# A nanobody against a Microbacterium DUF3263 protein

A histidine sits at the end of a helix in the DUF3263 domain-containing protein from Microbacterium, with a ring that can both form hydrogen bonds and lie against nonpolar side chains. Our binder, a nanobody (VHH), is modeled against the surface around it.

Target sequence: MSTVGTGELLDFERAWPRHSGAKEVAIRAHGLTPARYYVLLRRAAVSHEGQAHDAVTAHRIIRLRRS

Starting nanobody: QVQLQESGGGLEQPGGSLRLSCATSGVDGSIVGSGWYRQAPGKQRELVATFRGWTRIEYADFVEGRFTISRDNAKNTVYLQMNGLRPEDTAVYYCHAKIVLPTRVRPLDYWGQGTQVTVSS

Predicted structure:
């Protein structure tokens, strides 16, 4: 059983920066619920690997957690 | 525009091995599925192996552990390692990608031109 990679999550978020019905369809087509996707996405954004892969996207996600 | 480029097909003896590659270019979206189908003369195209999303791999029953699918996401490339080849594996092998675009709701299917695999004495 494979787990989704940090880079894959950040690449997806870069291409789909806004939540929408289409984004939910794509997330589910990738085999995740939207809730699980966002948990994994936040873990990717705070990780060294994630920030090395796409710092701009990672920092945007980190800033959204301030509220 | 999306293009799929297969390579690695050829002629092999029973019990031999081949490695197929498929590079996908022109993607402006998310690849939600990628893998390999095959079609022998007079038969319908059938699944061989595919990634389904981020978390699952599916193999057709006839693979019986002989083939392994893998990928390099940095290169948008999917591979099929084919071991223990048999004459019945003779077919055209097609790369397939299912892609969801940010501007469209429905996934779109893309196919390569196919690469011939022939297994005979």
């Amino acid at each position: 059983m494979s787990t989704v990679g940090t880079g894959e999550l950040l690449d997806f978020e870069r291409a789909w920066p806004r939540h929408s019905g289409a984004k939910e369809v794509a997330i589910r087509a990738h085999g995740l619920t939207p809730a699980r996707y966002y948990v994994l996405l936040r873990r990717a954004a705070v990780s060294h690997e994630g920030q090395a892969h796409d710092a701009v996207t990672a920092h945007r996600i980190i800033r959204l957690r301030r509220s | 525009q999306v293009q799929l480029q297969e390579s690695g097909g050829g002629l092999e003896q029973p019990g031999g091995s081949l490695r197929l590659s498929c590079a996908t270019s022109g993607v402006d979206g998310s690849i939600v599925g990628s893998g390999w189908y095959r079609q022998a003369p007079g038969k319908q195209r059938e699944l061989v192996a595919t990634f389904r999303g981020w978390t699952r791999i599916e193999y057709a029953d006839f693979v019986e552990g002989r083939f392994t699918i893998s990928r390099d996401n940095a290169k948008n490339t999917v591979y099929l390692q084919m071991n223990g080849l048999r004459p019945e594996d003779t077919a055209v092998y097609y790369c397939h990608a299912k892609i969801v675009l940010p501007t469209r709701v429905r996934p779109l299917d893309y196919w390569g031109q196919g690469t011939q695999v022939t297994v005979s004495s």

All structures and effects on binding here are computed, and none has been tested by experiment. Numbering runs sequentially along each chain, with no antibody scheme. Each mutant carries swaps in the nanobody and is compared with the template, the best design so far.

## CDR3 and CDR2 at the target surface

Q: In CDR3, Val100 rests on the target's Trp16 and Ala26, while Arg104 grazes its Ala22. In which direction does V100G/R104K push predicted binding?

A: Nowhere; it stays about level, and the template stands. Gly100 only brushes the target's Trp16, and Lys104 still grazes its Ala22. The binder's Thr55 settles against the target's Ser2 and Thr3, perhaps offsetting the lost packing.

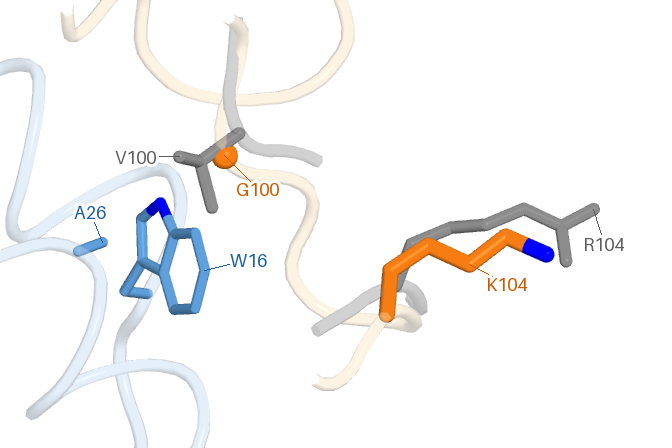
V100G/R104K near the target's Trp16 and Ala26, with old side chains in gray, new ones in orange and target residues in blue. Only one of the repeated predictions is pictured each time, with dashes for its possible hydrogen bonds; the text follows the consensus of the predictions, so the two can differ.

Q: Trp54 in CDR2 nestles among the target's Val4, Leu9, Phe12, His30, Leu32 and Tyr37, and hydrogen-bonds to His30, including backbone to backbone. Would W54S be a stronger or a weaker candidate?

A: Far weaker, the prediction says, and no reliable pose emerges. A small polar serine presumably leaves this largely hydrophobic pocket empty.

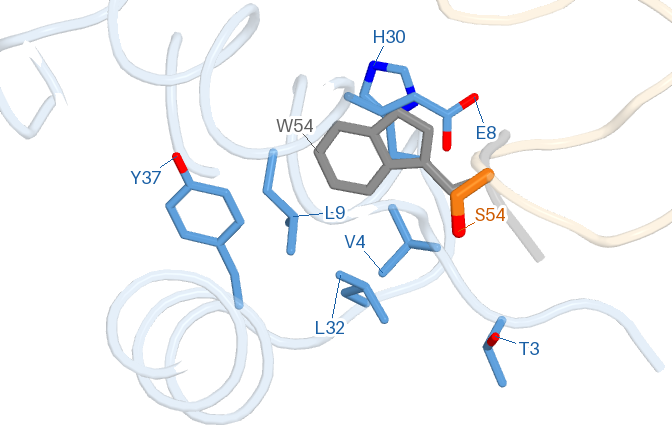
W54S laid onto the template's pose, beside the target's Val4, Leu9, His30, Leu32 and Tyr37.

Q: Val32 in CDR1 lies against the target's Ala29 and His30, and Thr55 in CDR2 skims its Met1, Ser2, His30 and Gly31. Briefly: V32Y/T55F and predicted binding?

A: The pair impairs it greatly, leaving the binder's placement uncertain. Either aromatic ring might crowd the region around the target's His30.

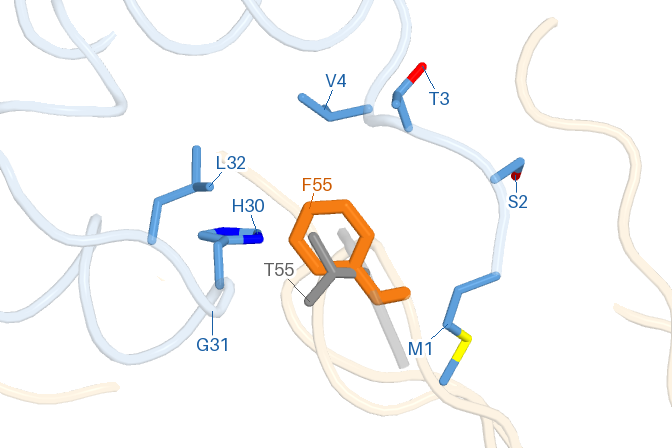
T55F near the target's Met1, Ser2, His30 and Gly31.

Q: Trp54 fills the target's pocket, with Thr55 lightly touching the rim. Which way does W54V/T55S move modeled binding?

A: Steeply downward, with no dependable pose. Valine is hydrophobic but much smaller than tryptophan, a likely cause, although the second swap may contribute.

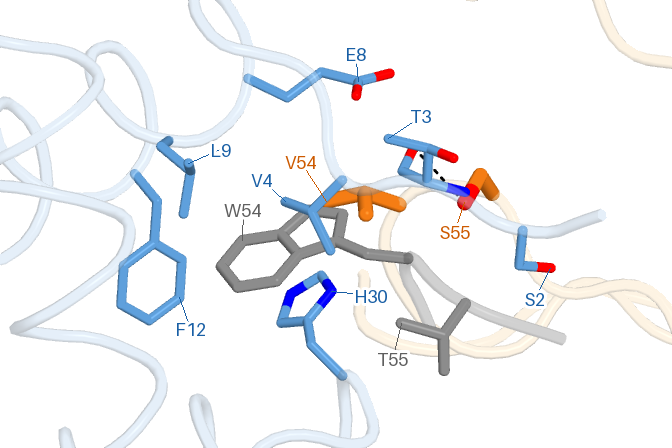
W54V/T55S near the target's Val4, Leu9, Phe12 and His30.

## CDR1 and its partner loops around the target's His30 and Trp16

Q: Ile31 in CDR1 brushes the target's His30, and Pro102 in CDR3 leans on its Trp16. Is I31F/P102T expected to bind more strongly or more weakly?

A: More weakly, it seems, and the model cannot place it with confidence. Added bulk in CDR1 or the loss of proline's rigid ring could be responsible.

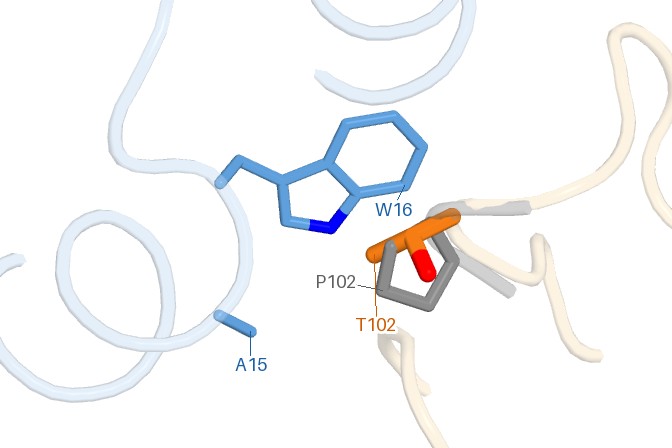
P102T beside the target's Ala15 and Trp16.

Q: The binder's Ser30 sits against the target's Phe12 and hydrogen-bonds to its His30. In brief, what does S30D do to computed binding?

A: It impairs it. Asp30 keeps the hydrogen bond and nestles against the target's Phe12, Trp16, Ala26 and His30. The binder's Val32 and Val100 gain contact with the target's Ala26 and Ala22, respectively. However, Val100 leaves the target's Trp16, and framework Asn73 loses its hydrogen bond to the target's Glu8. Burying a charge among aromatic rings may cost more than the added contacts repay.

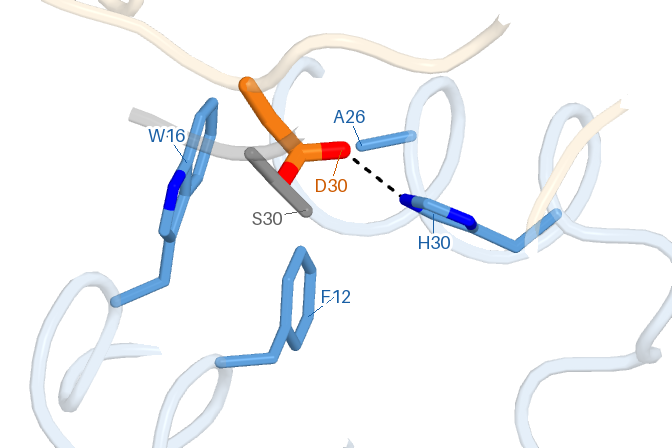
S30D among the target's Phe12, Trp16, Ala26 and His30.

Q: Trp54 spans the target's pocket from Val4 to Tyr37. In which direction does W54L push predicted binding?

A: Sharply downward, without a trustworthy pose. Hydrophobicity alone appears insufficient, as leucine lacks both the broad ring and the hydrogen-bonding NH of tryptophan's side chain.

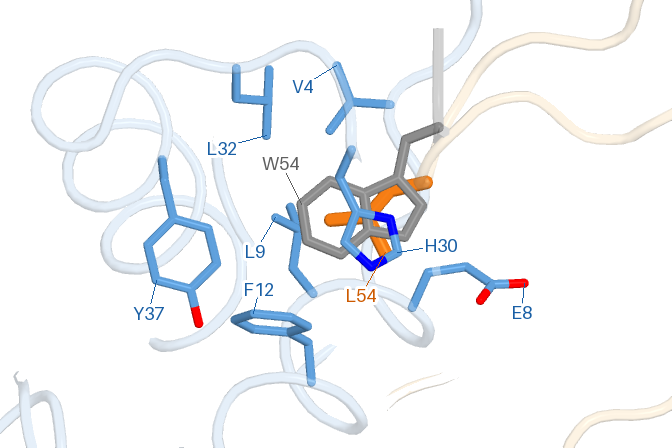
W54L among the target's Val4, Leu9, Phe12, His30, Leu32 and Tyr37.

Q: The binder's Ser30 contacts the target's Phe12 and His30, and Val100 rests on its Trp16 and Ala26. Would S30A/V100I be a stronger or a weaker candidate?

A: Much weaker, by prediction, and its position is unresolved. Alanine has no hydroxyl to offer the target's His30, while isoleucine adds bulk, and we cannot separate the two effects.

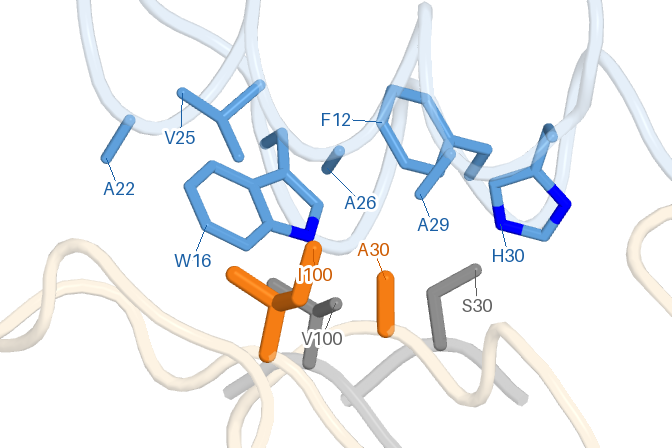
S30A/V100I near the target's Phe12, Trp16, Ala26 and His30.

Q: The binder's Ser30 bonds to the target's His30, and Pro102 lies on its Trp16. Briefly: S30A/P102S and modeled binding?

A: The pair impairs it severely, again with no reliable pose. Both S30A mutants fare badly, which suggests that the hydroxyl matters, though neither isolates it.

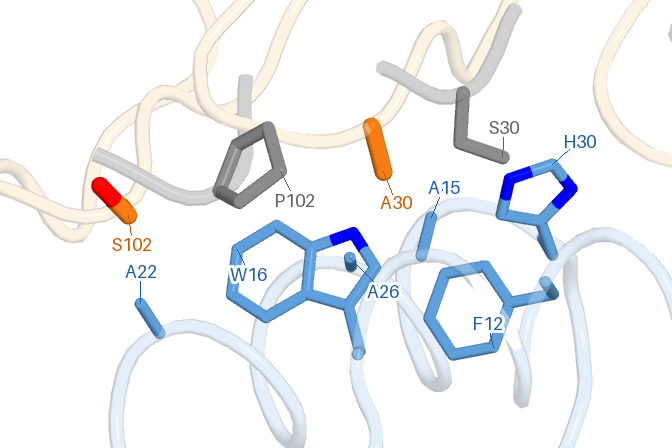
S30A/P102S near the target's Phe12, Trp16 and His30.

Q: Thr55 skims the target's N-terminus, His30 and Gly31, while Pro102 meets its Trp16. Where does T55S/P102T take predicted binding?

A: Downward, and the pose is uncertain. P102T recurs here with a different partner, so a short polar side chain may suit the target's Trp16 poorly, but T55S could share the blame.

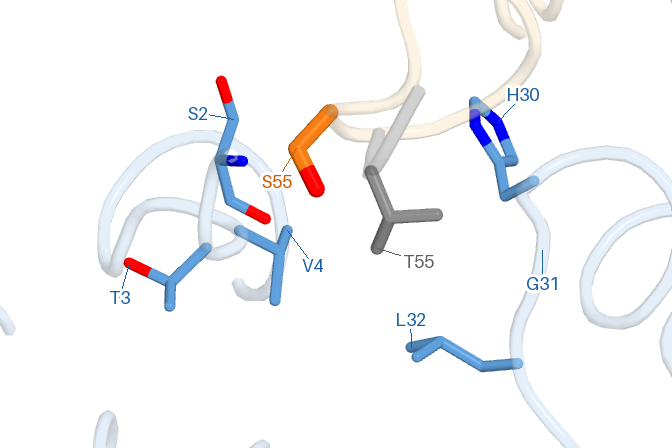
T55S laid onto the template's pose, near the target's Ser2, Thr3, His30 and Gly31.

## CDR3 along the target's Ala22 and Val25

Q: The binder's Arg104 grazes the target's Ala22, and Val105 grazes both Ala22 and Val25. Should we expect R104K/V105P to bind more strongly or more weakly?

A: More strongly, it seems, and this mutant becomes the template. Lys104 makes no lasting contact and Pro105 only brushes the target's Val25, so contacts do not explain the gain. Proline may steady the loop, though it is never tried alone.

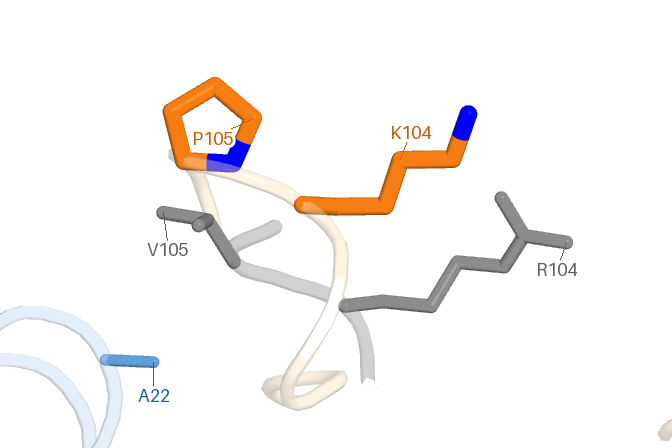
R104K/V105P near the target's Ala22.

## CDR2 and CDR1 at the pocket

Q: In the new template, Trp54 still sits among the target's Leu9, Phe12, Leu32 and their neighbors. Briefly: W54R and predicted binding?

A: It impairs it greatly, and no convincing pose is found. Arginine is long and can donate hydrogen bonds, but its charge probably fits these nonpolar walls poorly.

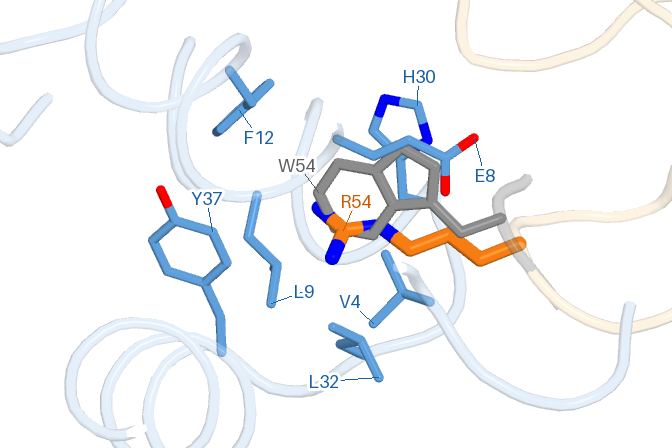
W54R laid onto the template's pose, among the target's Val4, Glu8, Leu9, Phe12, His30, Leu32 and Tyr37.

Q: The binder's Val32 rests on the target's Ala29 and His30, whereas Ile57 in CDR2 has no persistent contact. In which direction does V32Y/I57W push computed binding?

A: Far downward, with placement unresolved. Both V32Y mutants suffer heavily, hinting that tyrosine is too large here, although each carries another bulky swap.

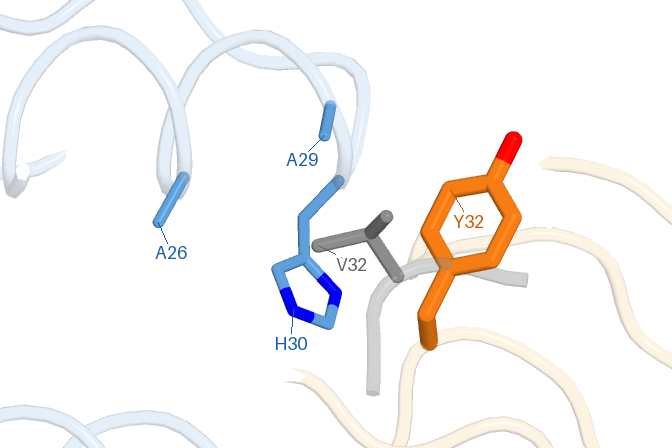
V32Y near the target's Ala26, Ala29 and His30.

## The tip and base of CDR3

Q: The binder's Pro102 leans on the target's Trp16. Would P102K be a stronger or a weaker candidate?

A: Far stronger, the prediction says, and it becomes the template, retaining R104K/V105P. Lys102 keeps the contact with Trp16 and adds a hydrogen bond to the backbone of the target's Ala15. The binder's Trp54 also gains contact with the target's Glu8, and Pro105 with its Ala22.

Proline itself is therefore dispensable. Lysine's long chain can probably lie along the ring while its amine reaches the backbone, a combination that the shorter serine and threonine would struggle to match.

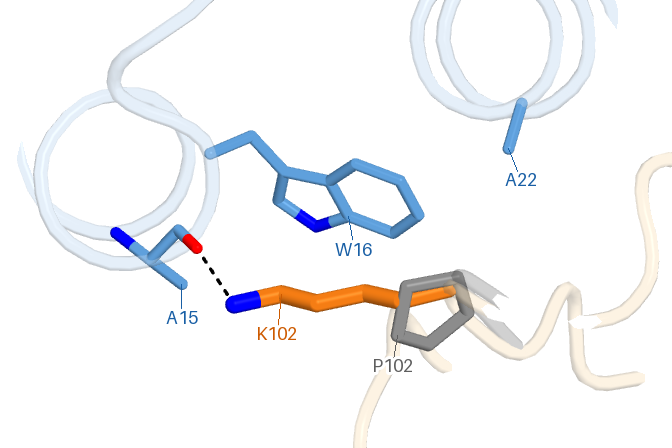
P102K beside the target's Ala15, Trp16 and Ala22.

Q: The binder's Lys98, near the base of CDR3, has no lasting contact with the target. In brief, what does K98Q do to modeled binding?

A: It has essentially no effect, so the template stays. Gln98 is equally detached, although the binder's Val32 picks up the target's Ala26. The charge here appears to matter little.

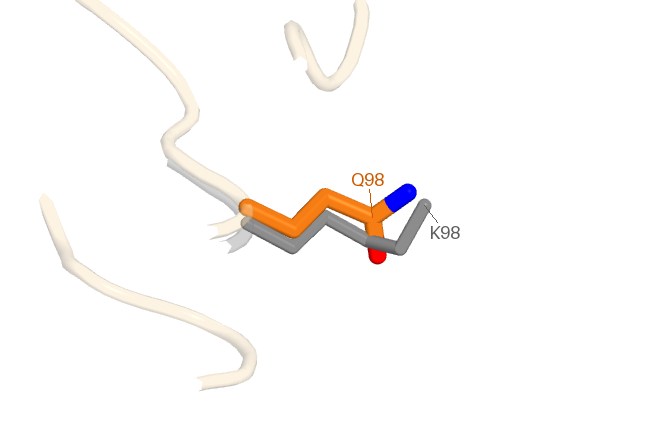
K98Q, with no target residue close enough to be drawn.

## Side chains at the edges of the site

Q: Gly53 in CDR2 lightly touches the target's Ala29 and His30, and Pro105 now rests on its Ala22. Which way does G53Y/P105E move predicted binding?

A: Steeply downward. Tyr53 presses on the target's His30 and Gly31, Glu105 meets its Gly21 and Ala22, and Thr55 bonds to the backbone of its Thr3. Yet the binder's Trp54 loses its backbone hydrogen bond with the target's His30. Tyrosine may pry CDR2 away, or glutamate may loosen CDR3; either way, new contacts do not guarantee a better design.

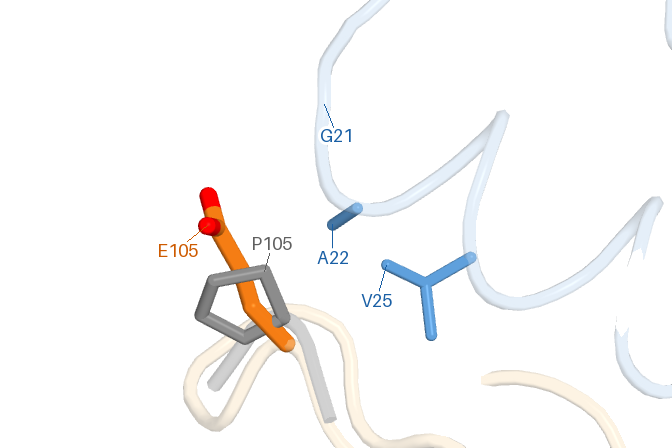
P105E near the target's Gly21, Ala22 and Val25.

Q: Leu108 in CDR3 makes no regular contact with the target. Is L108F expected to be a stronger or a weaker candidate?

A: Neither; it seems equivalent and is not carried forward. Phe108 also stays clear of the target, so its larger ring presumably finds nothing new to grip.

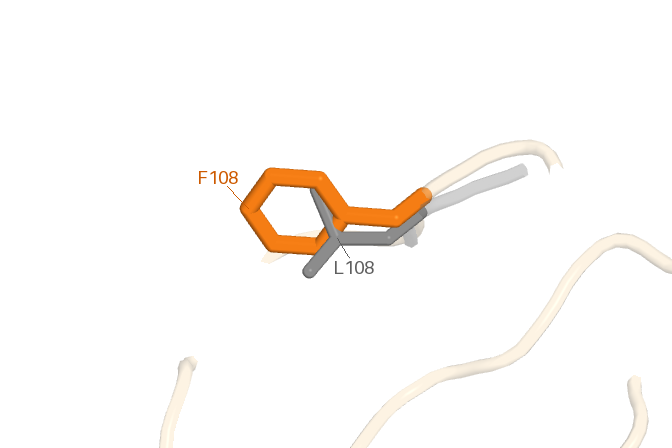
L108F, with no target residue near enough to be shown.

Q: Leu101 in CDR3 brushes the target's Trp16 and Ala22. Briefly: L101P and computed binding?

A: No real effect, and the template is unchanged. Pro101 keeps the same faint contacts, while the binder's Pro105 eases off the target's Ala22. Stiffening the loop here seems to offer no net benefit.

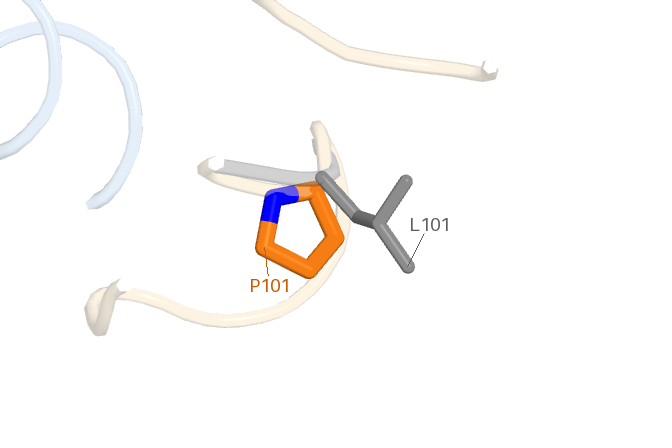
L101P, with no target residue within drawing range.

Q: The binder's Val32 lies against the target's Ala29 and His30. In which direction does V32G push predicted binding?

A: Sharply downward. Gly32 merely grazes those residues, so the missing packing, perhaps with added loop flexibility, is the likely cause. Together with the tyrosine mutants, this suggests a space suited to a compact hydrophobic side chain.

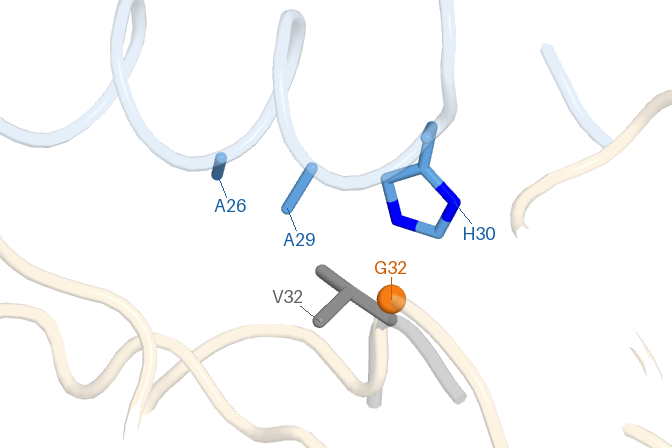
V32G near the target's Ala26, Ala29 and His30.

## What this target wants from a binder

The best design overall carries P102K/R104K/V105P. It is predicted to bind far better than the start, with moderate confidence in its modeled interface.

Final nanobody: QVQLQESGGGLEQPGGSLRLSCATSGVDGSIVGSGWYRQAPGKQRELVATFRGWTRIEYADFVEGRFTISRDNAKNTVYLQMNGLRPEDTAVYYCHAKIVLKTKPRPLDYWGQGTQVTVSS

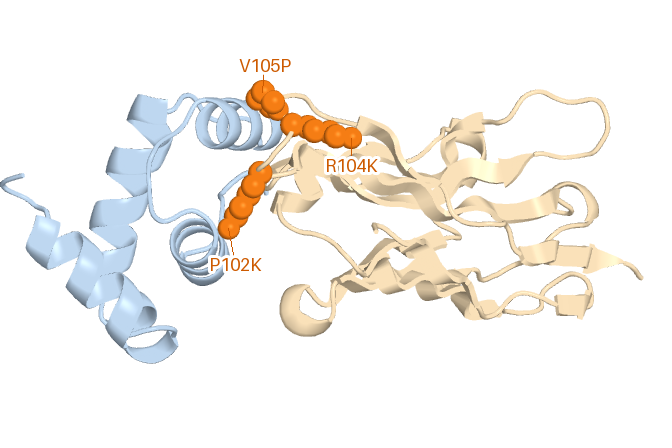
The whole final complex, with the target in pale blue, the binder in pale orange and the side chains changed by P102K/R104K/V105P as orange spheres.

The predictions favor tryptophan at binder position 54, filling the pocket formed by the target's Val4, Leu9, Phe12, Leu32 and Tyr37 and hydrogen-bonding to its His30. They favor a small, neutral hydrogen-bonding residue, serine, at binder position 30, and a compact hydrophobic one, valine, at 32, both also meeting that histidine.

In CDR3, they favor lysine at 102, lying along the target's Trp16 and reaching its Ala15 backbone, in a loop that also carries Lys104 and Pro105. The binder's Val100, Pro105 and Pro107 cover the target's nonpolar patch of Ala22, Val25 and Ala26. Framework Arg71 and Asn73, neither varied here, engage the target's Glu8 through a salt bridge and a hydrogen bond. Binder positions 98, 101 and 108 tolerate the swaps tried without predicted gain.

The predictions argue against smaller or charged replacements for the binder's Trp54, aspartate at 30 and glycine at 32. More tentatively, since these come only in pairs, they disfavor alanine at 30, short polar residues at 102 and added aromatic bulk around the target's His30.